# Fitting a minibinder to a DUF3347 domain

An arginine stands out at this site, a long, charged side chain on a strand beside loops that carry a proline, two methionines and a cysteine. It belongs to our target, a DUF3347 domain-containing protein.

The target sequence is: MKNLSILFLALLSVSLFSCKDNTKEAELEVVTVDTAPESKETYEVAQTDAVFKDSKVEAVFNQYIKVEAALVNTDAQATSSAAKDLESMLKEVKLDEEVQKAVSIIASSDDIKIQRENFEHLSDGIEKMLEGSLESGMLYKQYCPMAFNNRGASWISSSKDILNPYFGDKMLKCGRVDAEIK

We start from this 71-residue minibinder: QELDEEGMIRFEQMMEFYQEQKEEHPFENYEEFFEAFAEKYGLSEDEKEEFKEFLEEHPNLLSFFKEYFDQ

The binder meets the target mainly through helices 1 and 4, and each round makes substitutions in the running best. Every structure and change in binding here is computed, not measured.

## Round 1: F to E at position 64

We begin in helix 4, where the binder's F64 rests against the target's Y143, P145 and R176 and makes a backbone hydrogen bond to R176. With glutamate there, predicted binding is greatly reduced. No reliable pose emerges, probably because a charged group cannot replace the ring's broad nonpolar surface.

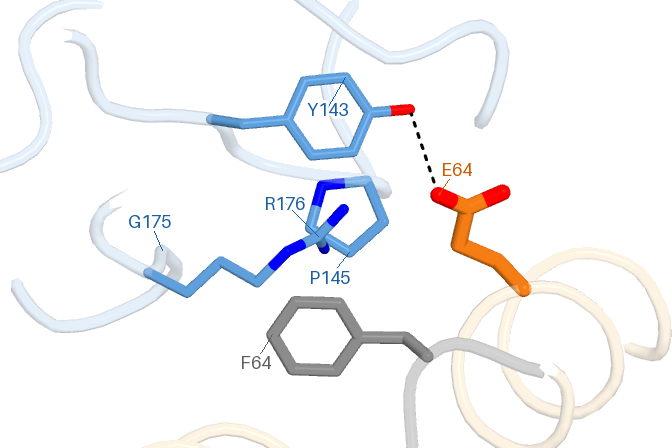
F to E at position 64, with the old side chain gray, the new one orange, and target Y143, P145, G175 and R176 blue. Dashes in these pictures mark polar contacts in a single prediction; a bond that most other predictions lack is treated as absent in the text.

## Round 2: E to K at position 39, F to M at position 54

Neither E39 in helix 2 nor F54 in helix 3 touches the target consistently. The pair is computed to be favorable and joins the running best. The new residues make no lasting contact either, although binder F11 trades target P145 for M171. These contacts leave the gain unexplained.

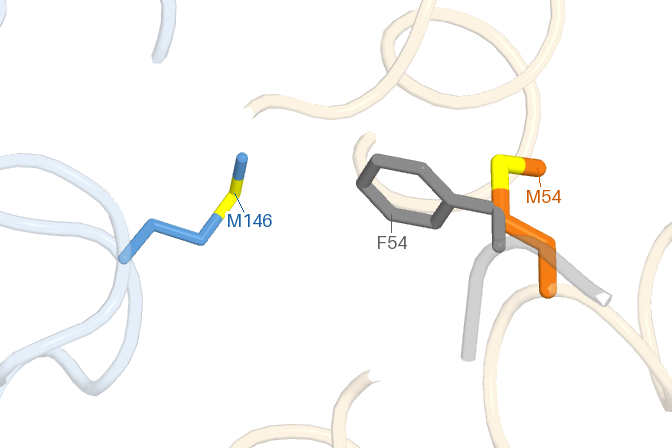
F to M at position 54, with target M146.

## Round 3: E to K at position 12, F to L at position 64

E12 in helix 1 leans on the target's M171, while F64 covers its Y143, P145, G175 and R176. This variant ranks worse. K12 keeps M171 and adds target K170 and a hydrogen bond to the D169 backbone. L64 loses Y143 and the bond to R176, which may outweigh those additions.

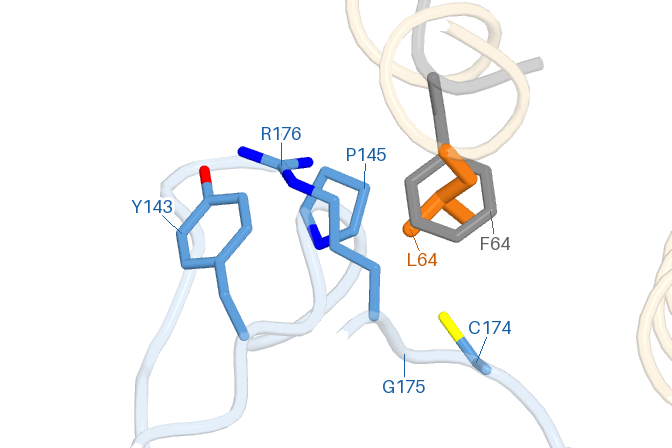
F to L at position 64, with target Y143, P145, G175 and R176.

## Round 4: Q to L at position 19

Further along helix 1, Q19 hydrogen-bonds to the target backbone at K173 and G175. The predicted effect of leucine is strongly negative. The binder finds no clear placement, plausibly because a hydrocarbon side chain cannot make those bonds.

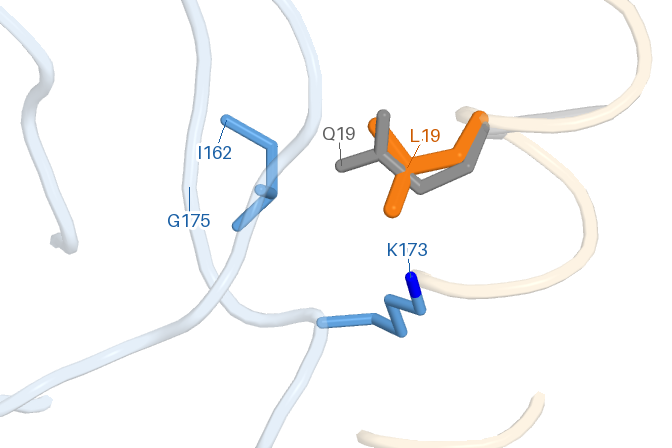
Q to L at position 19, with target I162, K173 and G175.

## Round 5: M to L at position 15, Q to N at position 19

M15 sits against the target's C174, one helical turn from Q19 and its backbone bonds. Together, these substitutions are predicted to destabilize the complex severely, leaving no dependable pose. Both shorten a side chain while keeping its general character, so reach may matter at either position.

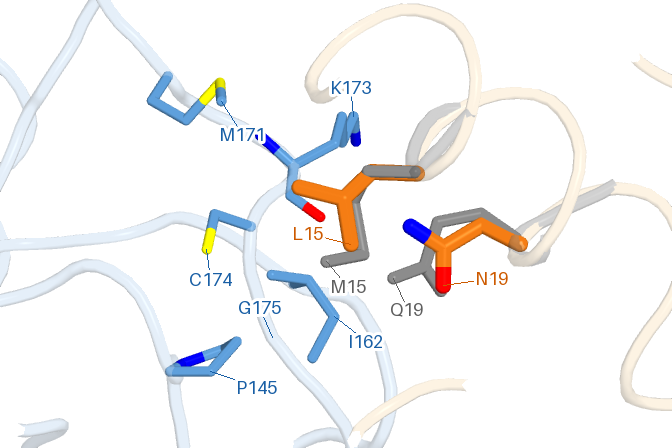
M to L at position 15 and Q to N at position 19, with target M171, K173, C174 and G175.

## Round 6: N to H at position 60

N60 in helix 4 hydrogen-bonds to the target's Y143 and to its backbone at P145 and N150. Histidine ranks far worse. Yet it keeps the Y143 and P145 bonds, swaps N150 for R151, and lies against P145. The bulkier ring may fit awkwardly, but the contacts do not explain so large a drop.

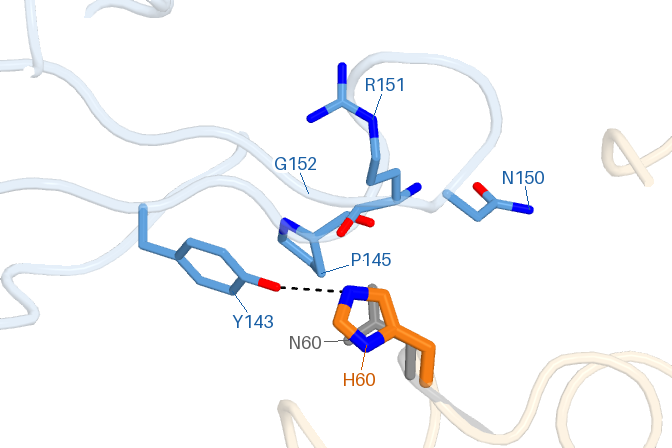
N to H at position 60, with target Y143, P145, N150 and R151.

## Round 7: N to W at position 60, E to K at position 67

N60 makes the bonds we just saw, and E67, also in helix 4, forms a salt bridge with the target's R176. The pair is computed to be highly unfavorable, and the pose becomes uncertain. Tryptophan may be too large, and lysine may repel the arginine; we cannot separate the two.

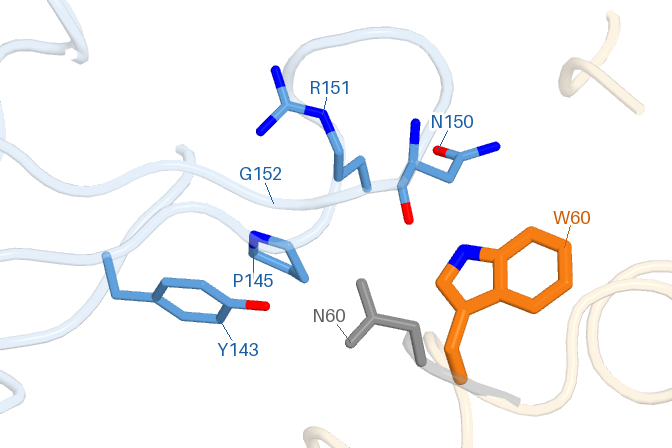
N to W at position 60, with target Y143, P145, N150 and R151.

## Round 8: Y to F at position 18

Y18 in helix 1 only grazes the target's G175 and R176. Take away its hydroxyl, and predicted binding is reduced. F18 holds no persistent contact, which suggests that the hydroxyl offers a useful polar interaction near the arginine.

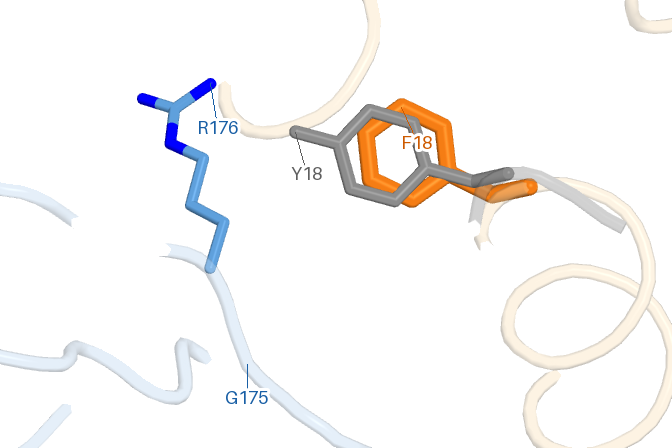
Y to F at position 18, with target G175 and R176.

## Round 9: F to L at position 11, Y to F at position 18

F11 in helix 1 lies against the target's M146 and M171, while Y18 brushes its G175 and R176. The predicted effect is negative. L11 keeps only M146, F18 disengages, and the pose shifts, breaking the bond from binder H58 to target N150. Since F18 is unfavorable alone, leucine's share is unclear.

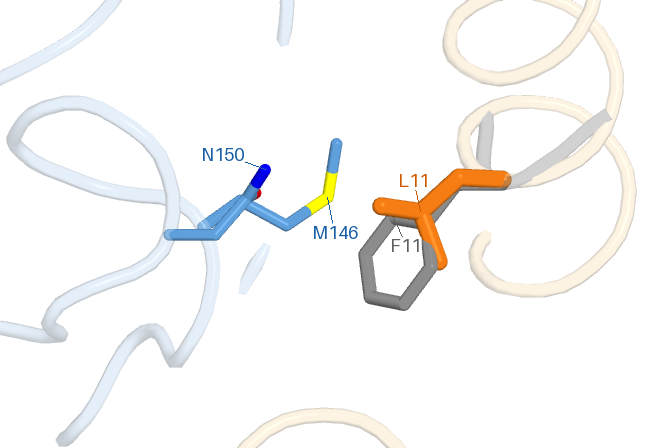
F to L at position 11, with target M146 and N150.

## Round 10: Q to V at position 19, F to N at position 64

Now both contact helices change: Q19 bonds to the target backbone, and F64 spans the patch around target P145 and R176. Predicted binding is sharply reduced, with no convincing pose. Losing both the glutamine's amide and the aromatic ring is the likely cause.

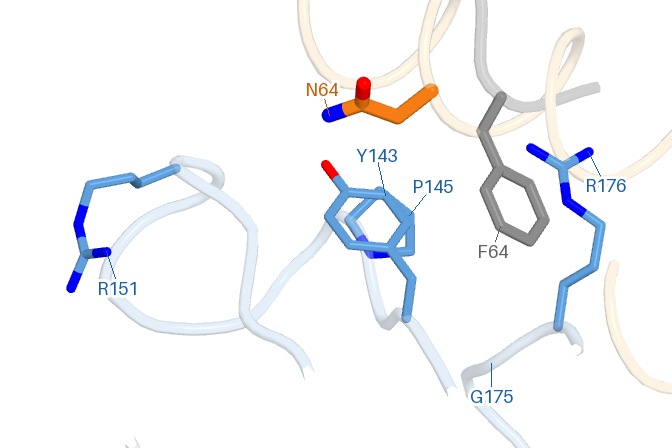
F to N at position 64, with target Y143, P145, G175 and R176.

## Round 11: M to G at position 15

Here we remove the side chain that meets the target's C174. The design ranks far worse and has no well-defined pose. Glycine probably leaves a gap in the interface, and its flexibility may also loosen helix 1.

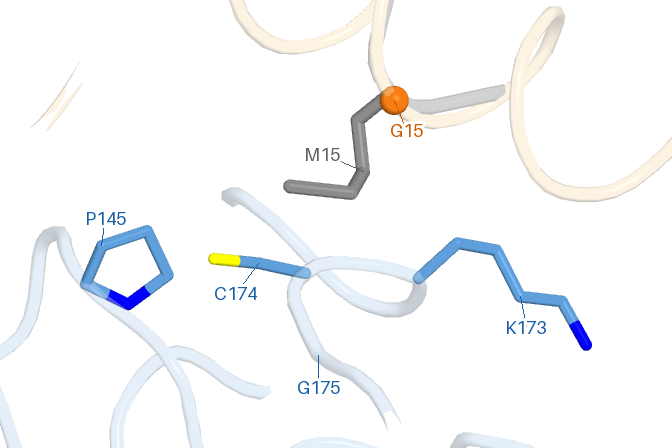
M to G at position 15, with target P145, K173, C174 and G175.

## Round 12: F to L at position 64, Y to L at position 68

F64 covers its patch around the target's R176, which Y68, one turn along, just skims. Two leucines are predicted to destabilize the complex greatly. The binder cannot be placed reliably, perhaps because branched side chains match the arginine's flat face less well than rings do.

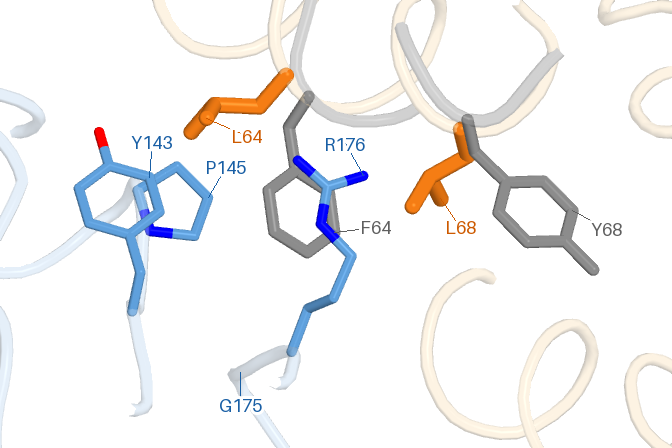
F to L at position 64 and Y to L at position 68, with target Y143, P145, G175 and R176.

## Round 13: F to L at position 11, E to A at position 67

F11 touches the target's M146 and M171, and E67 pairs with its R176. This combination is computed to be unfavorable. L11 retains only M146, A67 cannot form the salt bridge, and binder H58 again loses target N150. Either polar loss could contribute.

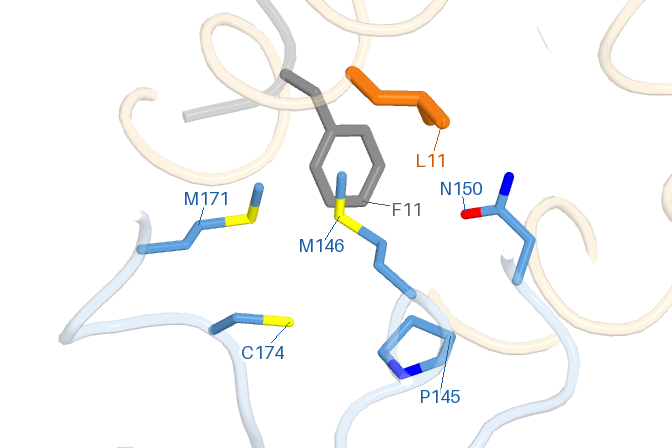
F to L at position 11, with target M146, N150 and M171.

## Round 14: F to Q at position 11

What about a polar residue where F11 meets those two methionines? Predicted binding is improved, and we carry Q11 forward. It stays against M146 and hydrogen-bonds to target N150, while binder M15 spreads onto target P145, M146 and M171. These gains seem to outweigh the losses: binder M8 leaves M146, and N60 gives up its backbone bonds to P145 and N150.

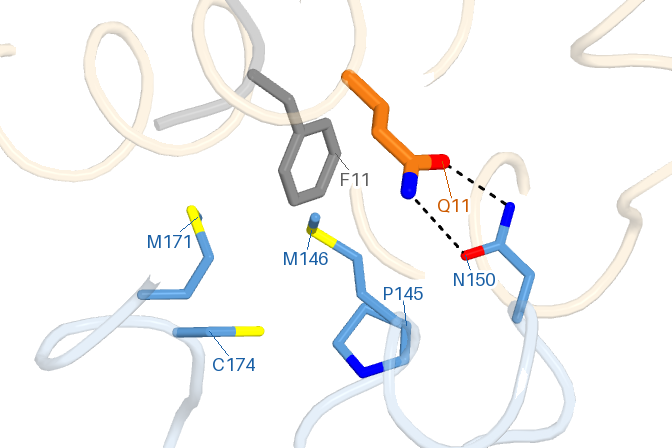
F to Q at position 11, with target P145, M146, N150 and M171.

## Round 15: Y to Q at position 18

In the new running best, Y18 hydrogen-bonds to the target's R176. Glutamine has a strongly negative predicted effect, and no trustworthy pose remains. Taken with round 8, this suggests that the position needs both a polar tip and the reach of a ring.

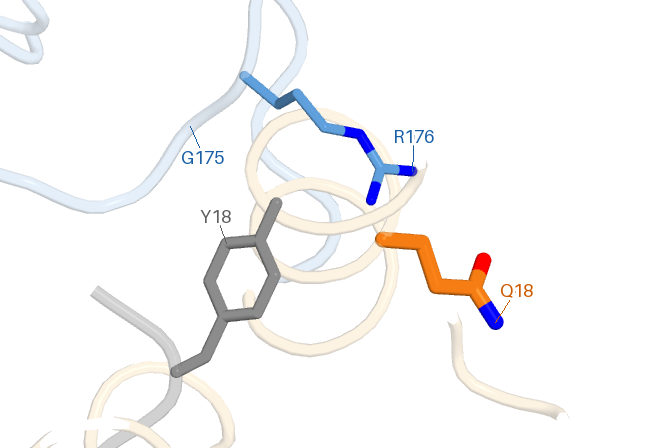
Y to Q at position 18, with target G175 and R176.

## Round 16: L to Y at position 43, Y to F at position 68

L43, in a binder loop, has no regular target contact, and Y68 hardly reaches the target's R176. The pair is predicted to stabilize the complex, so both enter the running best. Y43 gains no contact, but F68 settles against R176. That packing is a plausible reason, though neither substitution is tested alone.

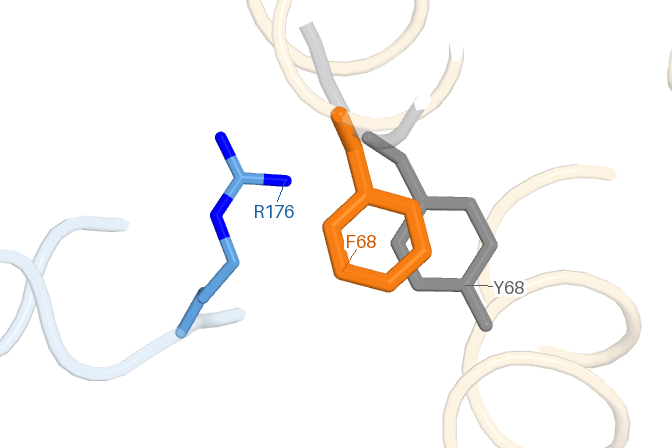
Y to F at position 68, with target R176.

## Round 17: M to F at position 8, Q to N at position 19

M8 in helix 1 now lacks a stable contact, while Q19 still bonds to the target backbone at K173 and G175. The variant ranks worse. F8 picks up target F167 and M171, but N19 reaches only K173. At target R176, binder F68 lets go and the E67 salt bridge, absent from the running best, returns. The shorter amide may be the main cost.

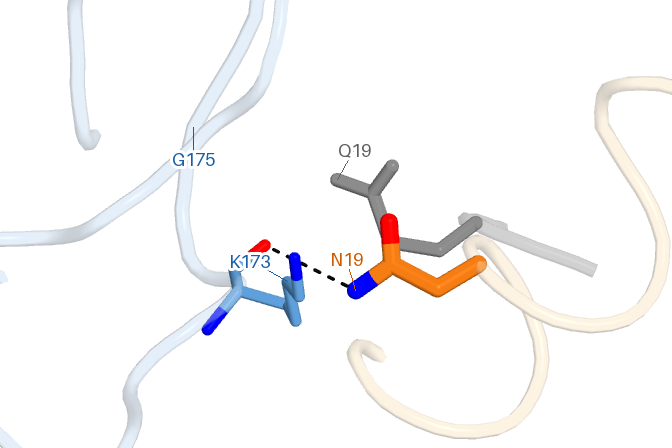
Q to N at position 19, with target K173 and G175.

## The substitutions taken together

The best design overall comes from round 16 and ranks far better than the start, with a confidently predicted interface. It carries F to Q at position 11, E to K at position 39, L to Y at position 43, F to M at position 54 and Y to F at position 68.

Its sequence is: QELDEEGMIRQEQMMEFYQEQKEEHPFENYEEFFEAFAKKYGYSEDEKEEFKEMLEEHPNLLSFFKEFFDQ

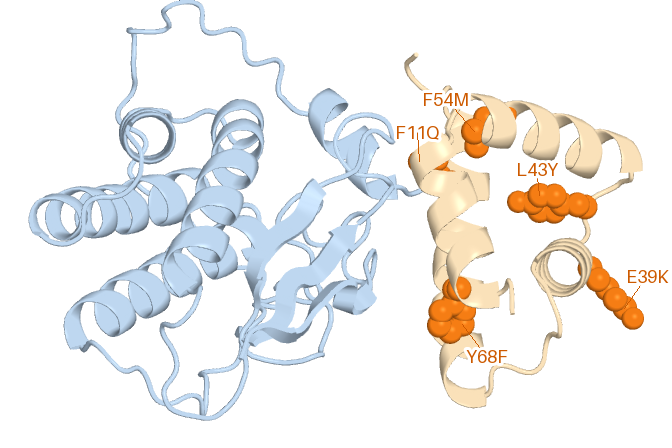
The final complex, with the target pale blue, the binder pale orange, and side chains that differ from the start as orange spheres.

So what does this target want? On helix 1, the predictions favor a flexible, nonpolar M15 against the target's P145, M146, M171 and C174, with binder E12 also resting on M171. Around that core they favor polar groups with the reach to make hydrogen bonds: Q11 to target N150, Y18 to target R176, and Q19 to the target backbone at K173 and G175.

In and near helix 4, they favor aromatic rings at positions 64 and 68 against the target's R176, with F64 also covering Y143 and P145. A compact N60 bonds to the target backbone, while the unvaried H58 and L61 meet target N150 and P145, respectively.

The predictions argue against a shorter or nonpolar residue at position 19, glycine at 15, a bulky ring at 60, and losing the ring at 64 or either the ring or the hydroxyl at 18.